# Editing a nanobody against a Spo0A C-terminal domain protein

The target is a Eubacteriales protein containing a sporulation initiation factor Spo0A C-terminal domain; the sequence used may be just one domain of it. The site spans a helix near the N-terminus, a helical stretch toward the C-terminus and the loop beyond it.

Target sequence: MSTVSNRAINDYLSEVGIYHSSRAYEFLLIGIRAILDGAVDRYRAGAIYDYVANQAGVKSDQVDRAIRQAIRKTASPISNKEFLIRAADELKFTADANAFLFAGPSESSG

Starting nanobody (VHH): QVQLQESGGGLVQPGGSLRLSCAASGDVLNIVGIGWYRQSPGKQRELVATITWLRITKHVYSVKGRFTISRENAKNAWYLQMNSLKPEDTGVYYCHAYLRGVAGSWGQGTQVTVSS

Backbone model:
Amino acid sequence: MSTVSNRAINDYLSEVGIYHSSRAYEFLLIGIRAILDGAVDRYRAGAIYDYVANQAGVKSDQVDRAIRQAIRKTASPISNKEFLIRAADELKFTADANAFLFAGPSESSG
Amino acid sequence: QVQLQESGGGLVQPGGSLRLSCAASGDVLNIVGIGWYRQSPGKQRELVATITWLRITKHVYSVKGRFTISRENAKNAWYLQMNSLKPEDTGVYYCHAYLRGVAGSWGQGTQVTVSS
Repeated sequence: MSTVSNRAINDYLSEVGIYHSSRAYEFLLIGIRAILDGAVDRYRAGAIYDYVANQAGVKSDQVDRAIRQAIRKTASPISNKEFLIRAADELKFTADANAFLFAGPSESSG
Repeated sequence: QVQLQESGGGLVQPGGSLRLSCAASGDVLNIVGIGWYRQSPGKQRELVATITWLRITKHVYSVKGRFTISRENAKNAWYLQMNSLKPEDTGVYYCHAYLRGVAGSWGQGTQVTVSS
């Protein structure tokens, strides 16, 4: 189980321009969480959509379509799978870096 | 896979400024994020600042408000703007690329010397 919190995922989505009002927000939260926790094969987009669809009570095509529409609005034209994998990787990178930044002695400016 | 080249180091007086650059080549889409590190003689390399591909940034407390990490939009380049430099900022500065699923990549380093 990953140490990345749901709050961290929410902050990440906000930073990239995907807000709580977006149709895709819940789907992205569930999908990124699933990748971070190892609940799905991150290299199989269909497995990610099926997992999200099951959790959210919708069809996999609805998940795919909603995420595609949200990512299109953020600027860079990358695939749903690439975005989900990249988001998970960046969240883990940020969490690992934050642990280093805060784990040192209190007098780091010496 | 990914090659990094730092530049912009040099000798500067206390209170001065420098801008370090890190240029990436190769499989740059594998980059998850970039970290700037520094190393004083006889000491271990320490993290200074990080930025993700999508520009989420973090800085260590000792450089907060003085250093700014950034990414060039149209290029595969990252920067560390260093203002209000102090003698304790002296060291070799390294750019490190965190890569998707594999060991990261390091640059060769650039010397920063803050001295009267």

All structures and binding outcomes here are computed predictions, with no laboratory measurement behind them. Numbering runs sequentially along each chain and follows no antibody scheme. Each step is compared with the parent sequence, the best design so far. At first this is the starting nanobody, which has no reliable pose on the target.

## Step 1: V32W/L54I

V32W/L54I ranks worse than the parent sequence and is dropped. It puts a bulky aromatic in CDR1 and a β-branched side chain in CDR2. Neither design is placed reliably, so contacts cannot explain the difference.

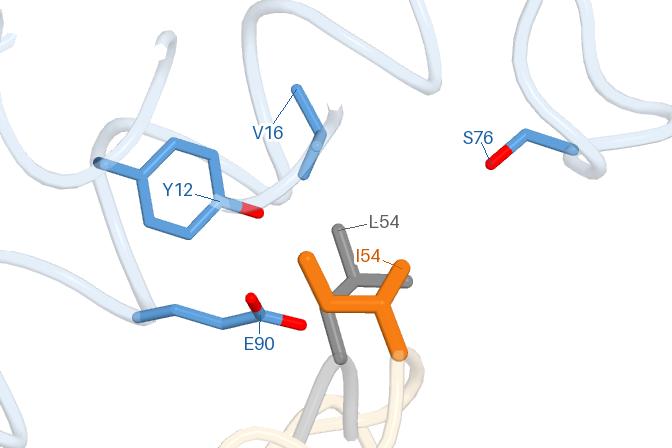
L54I with target Tyr12, Val16 and Glu90, showing the old side chain in gray, the new in orange and target residues in blue. Only one of the repeated predictions is pictured each time, with dashes for its possible hydrogen bonds; the text goes by what most predictions agree on, which may be fewer bonds.

## Step 2: V32K/L54N

With V32K/L54N, predicted binding is weaker, and the pair is discarded. Two hydrophobic loop residues give way to a positive charge and a polar amide, and the pose remains uncertain.

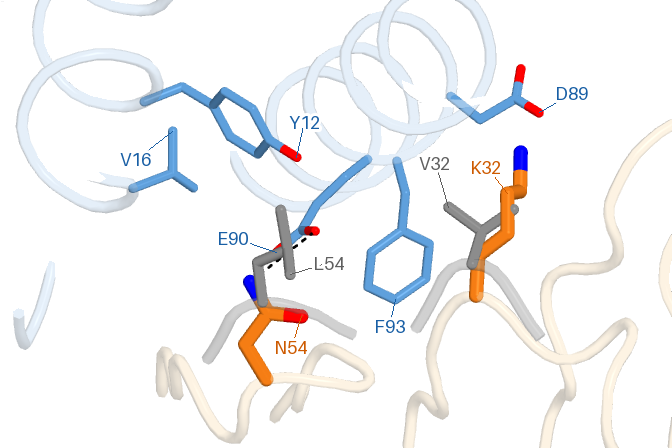
V32K/L54N with target Tyr12, Asp89, Glu90 and Phe93.

## Step 3: I51V/L54F

I51V/L54F ranks about the same, so the parent sequence stays. Trimming one CDR2 side chain and making another aromatic leaves both hydrophobic and yields no dependable interface.

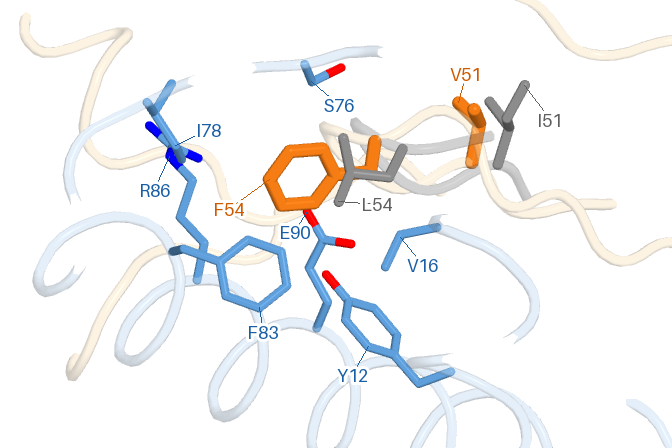
I51V/L54F with target Tyr12, Val16, Phe83 and Glu90.

## Step 4: G33L/R100S

G33L/R100S ranks worse and is not kept. CDR1 loses a flexible glycine and CDR3 a positive charge, but without a settled pose the cause is unclear.

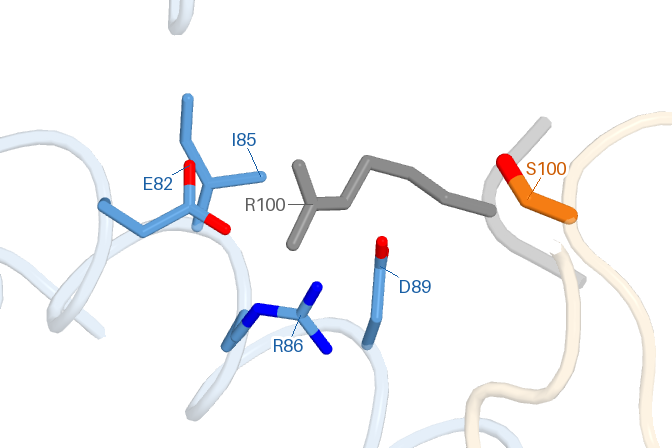
R100S with target Glu82, Ile85, Arg86 and Asp89.

## Step 5: L29Q/T50D

L29Q/T50D weakens predicted binding and is set aside. CDR1 gains an amide and CDR2 an acid, with no trustworthy contacts to interpret.

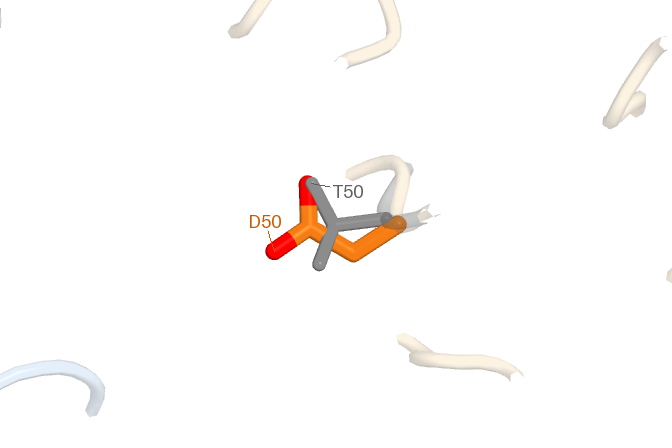
T50D, with the old binder laid onto the new pose and no target residue close enough to draw.

## Step 6: I51V/W53A

I51V/W53A ranks worse and is dropped. Both CDR2 side chains shrink, the tryptophan losing its whole ring system. The nanobody's placement is still unresolved.

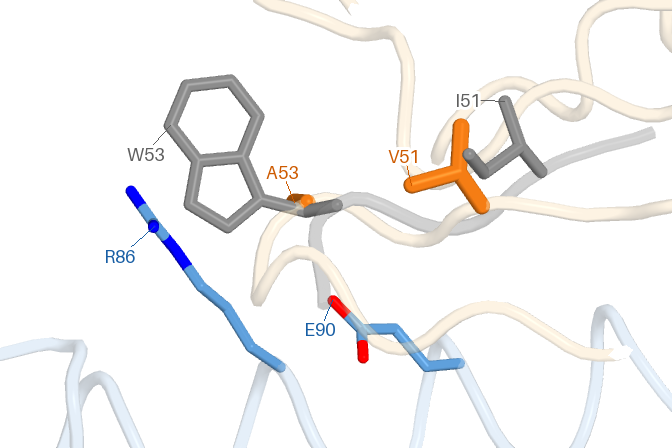
I51V/W53A with target Arg86 and Glu90.

## Step 7: L54F/K58V

L54F/K58V leaves predicted binding essentially unchanged, and the parent sequence stands. Adding a ring and removing a charge in CDR2 does not settle the pose.

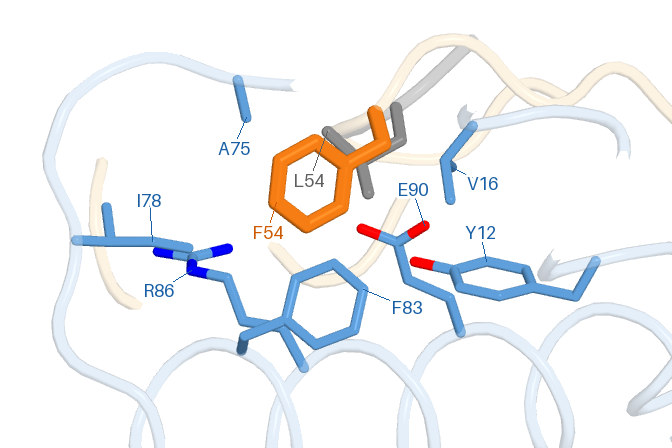
L54F with target Tyr12, Val16, Phe83 and Glu90.

## Step 8: L54N/Y98R

L54N/Y98R ranks better and becomes the parent sequence. A defined interface now appears. In CDR2, Asn54 hydrogen-bonds to target Tyr12 and Glu90, makes a backbone hydrogen bond with Glu90, and rests against it and target Val16. In CDR3, Arg98 lies on target Phe93 and forms a salt bridge with target Asp96.

Leucine's side chain cannot hydrogen-bond, and tyrosine offers an acid no positive charge, so either edit may help. Asn54 also appears in step 2, which suggests that its value depends on the accompanying edit.

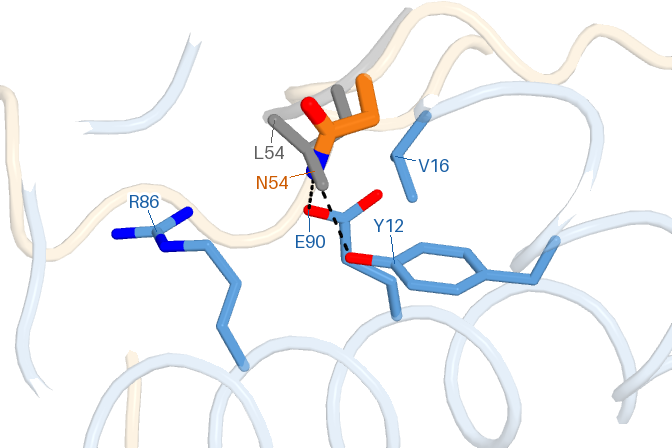
L54N with target Tyr12, Val16, Arg86 and Glu90.

## Step 9: N54E/I56A

Predicted binding is far weaker with N54E/I56A, which is rejected. The pose becomes uncertain again. In the parent sequence, binder Asn54 bonds to target Tyr12 and Glu90, while binder Ile56 covers target Tyr12 and Glu15. Glutamate may repel Glu90, and alanine may be too small to replace that packing; the pair does not separate these effects.

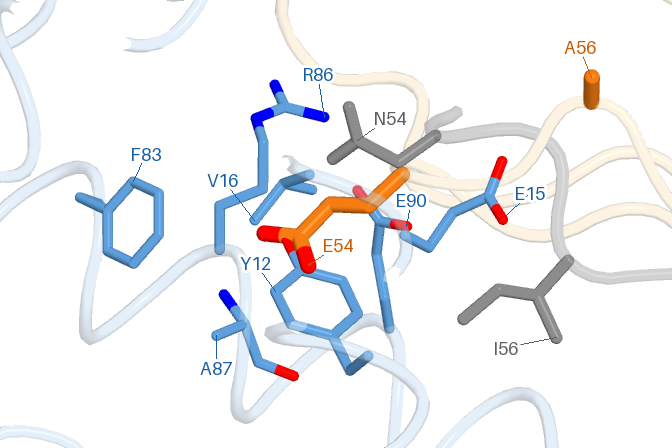
N54E/I56A laid onto the earlier pose, with target Tyr12, Glu15, Val16 and Glu90.

## Step 10: L29H/K58P

L29H/K58P ranks far worse and is discarded. Before the edits, binder Leu29 has a backbone hydrogen bond with target Arg86, and binder Lys58 leans on target Thr94. Afterward, no reliable pose remains. Proline restricts the backbone and may distort CDR2, though the CDR1 histidine could also contribute.

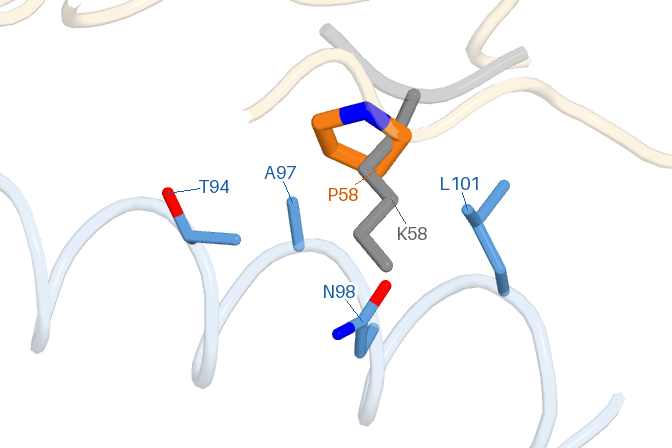
K58P laid onto the earlier pose, with target Thr94, Ala97, Asn98 and Leu101.

## Step 11: I34V/G104D

I34V/G104D makes predicted binding far stronger, and both edits carry forward. In CDR3, Gly104 has no consistent partner, whereas Asp104 sits against target Phe102 and hydrogen-bonds to the backbone of target Ala103. CDR1 position 34 only grazes target Phe93 with either side chain.

The pose also shifts. Binder His96 gains contact with target Phe93 as binder Val32 loses it, and binder Leu47 and Val60 leave target Leu101. The gain may reflect the aspartate's contacts, a better fit around the smaller valine, or both.

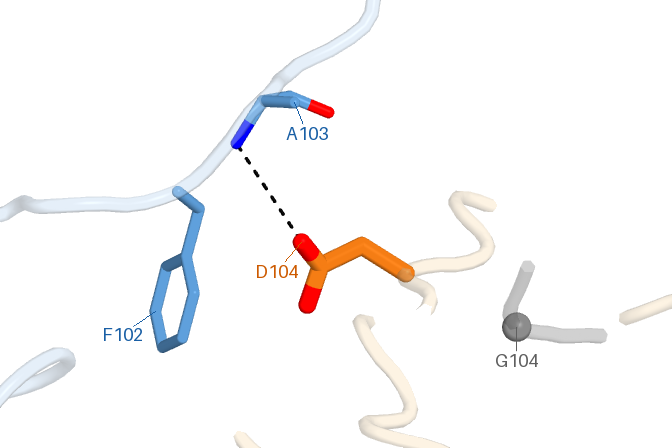
G104D with target Phe102 and Ala103.

## Step 12: N30D/N54H

N30D/N54H ranks worse, leaving the parent sequence in place. CDR1 position 30 has no lasting target contact in either form, and binder His54 keeps asparagine's hydrogen bonds to target Tyr12 and Glu90. The contacts do not explain the decline.

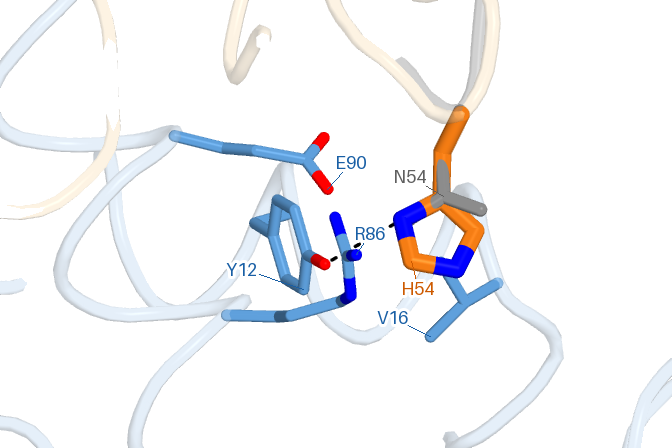
N54H with target Tyr12, Val16, Arg86 and Glu90.

## Step 13: T52V/N54H

With T52V/N54H, predicted binding is far weaker, and neither edit is kept. The defined pose is lost. In the parent sequence, CDR2 Thr52 hydrogen-bonds to target Glu90 and nestles against it and target Phe93. Valine is similar in shape but lacks the hydroxyl. Since His54 retains its contacts in step 12, the missing hydroxyl is a plausible cause, although T52V is not tested alone.

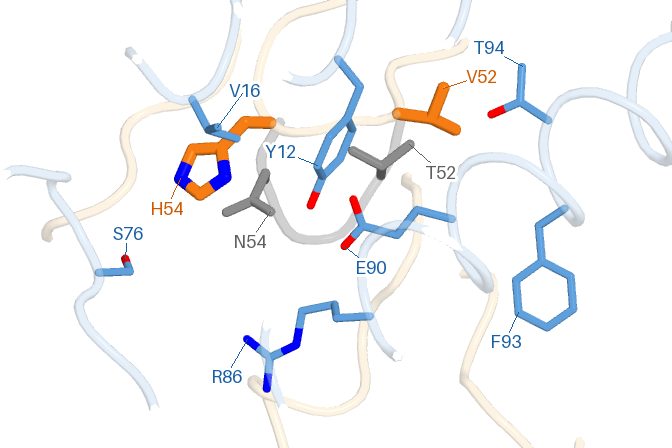
T52V/N54H with target Tyr12, Glu90, Phe93 and Thr94.

## Step 14: L29Y/D104R

L29Y/D104R ranks far worse and is rejected. Binder Arg104 loses aspartate's contacts with target Phe102 and Ala103, only brushing target Phe100 and Glu107. Binder His96 moves from target Phe93 to Phe100. In CDR1, Tyr29 makes a backbone hydrogen bond with target Arg86, which Leu29 scarcely reaches. The long, positive arginine probably cannot reproduce aspartate's fit, but the tyrosine's share is unknown.

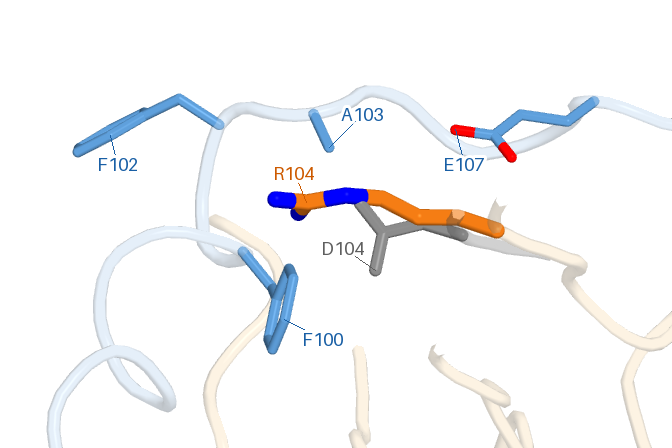
D104R with target Phe100, Phe102, Ala103 and Glu107.

## Step 15: V34I/N54H

V34I/N54H gives weaker predicted binding and is dropped. Binder Ile34, like valine, just skims target Phe93. Binder His54 preserves the hydrogen bonds and adds contact with target Arg86, so no lost contact accounts for the result.

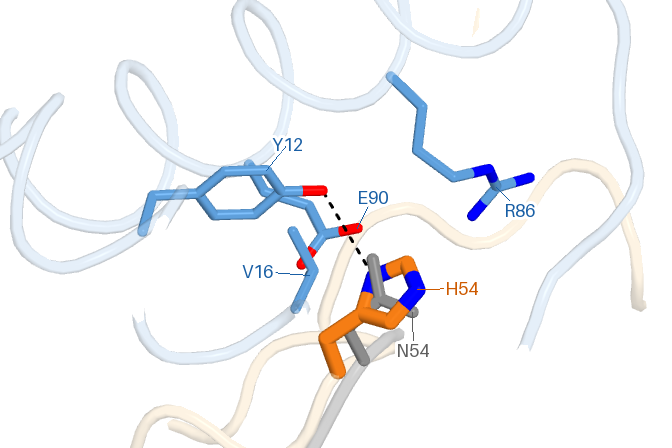
N54H with target Tyr12, Val16, Arg86 and Glu90.

## Step 16: N30D/V34I

N30D/V34I ranks worse and is set aside. Contacts offer no explanation: binder position 30 still lacks a steady partner, and position 34 stays at the edge of target Phe93. Every pairing of N30D, V34I and N54H ranks worse, so no single one explains all three results.

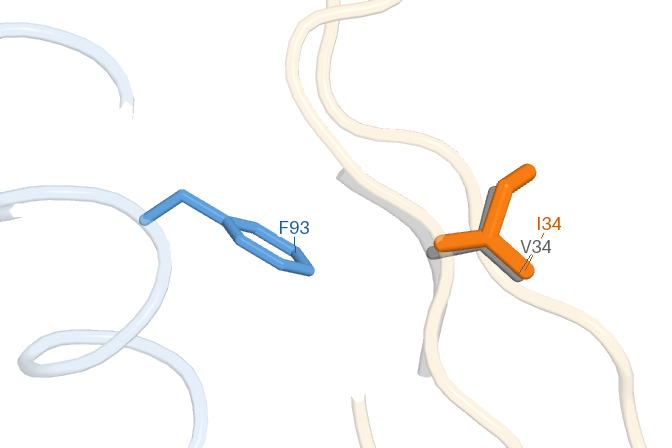
V34I with target Phe93.

## Step 17: V32I/I56F

V32I/I56F ranks better and is carried forward. In CDR1, Ile32 meets target Asp89 and Glu90 just as valine does. In CDR2, Phe56 keeps isoleucine's contacts with target Tyr12 and Glu15 and extends to target Asp11 and Thr94.

Nearby, binder Thr57 gains a backbone hydrogen bond with target Glu15, and binder Lys58 a salt bridge with target Asp11. Binder Arg98 adds packing against target Asp96. The broader ring plausibly seats CDR2 across both helical segments, though V32I may share the credit.

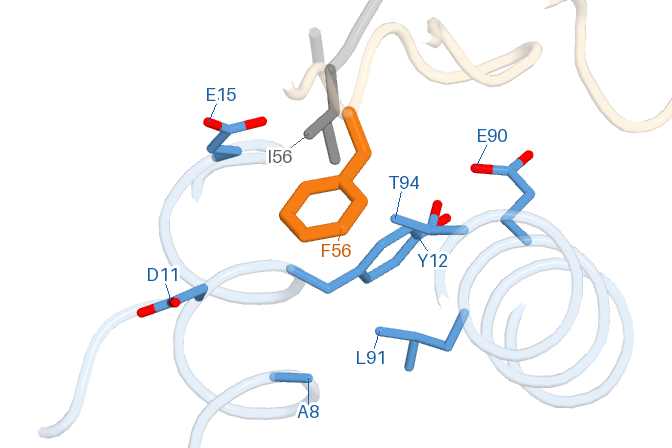
I56F with target Asp11, Tyr12, Glu15 and Thr94.

## The resulting design

The best design comes from step 17 and carries V32I/I34V/L54N/I56F/Y98R/G104D. It ranks far better than the start and has a confidently predicted interface.

Final sequence: QVQLQESGGGLVQPGGSLRLSCAASGDVLNIIGVGWYRQSPGKQRELVATITWNRFTKHVYSVKGRFTISRENAKNAWYLQMNSLKPEDTGVYYCHARLRGVADSWGQGTQVTVSS

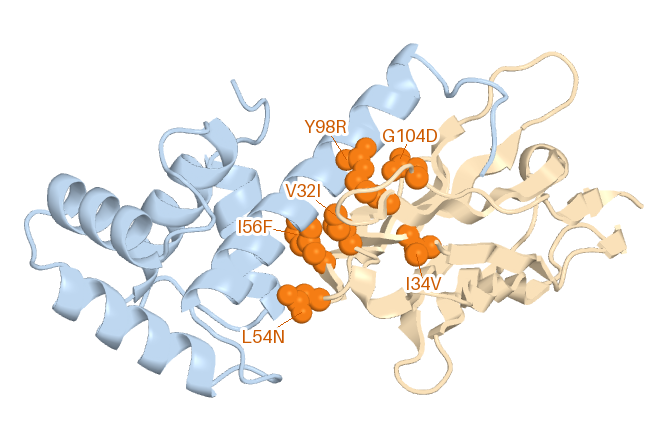
The whole final complex, with the target pale blue, the binder pale orange and side chains that differ from the start as orange spheres.

## What this target wants from a binder

The predictions favor a CDR2 that combines compact polar side chains with aromatic packing. Binder Thr52 and Asn54 supply hydrogen bonds around target Glu90 and Tyr12. Binder Phe56 spans the helical surface, Trp53 rests on target Arg86, and positively charged Lys58 pairs with target Asp11.

Target Phe93 is a second focus, contacted by binder Thr50, Thr52, His96 and Arg98, whose long, positive side chain also reaches target Asp96. In CDR1, the favored design has aliphatic Ile32 and Val34 and keeps neutral Asn30. The framework contributes too, with Tyr37 on target Phe100, Leu47 on target Ala97, and Arg45 and Trp106 on target Pro105. Aspartate is favored at binder position 104, although its step 11 contacts are not among those of the final interface.

The predictions argue most against losing the hydroxyl at binder position 52, or placing an acid at 54, alanine at 56, proline at 58 or arginine at 104. Each of these cautions is inferred from paired edits.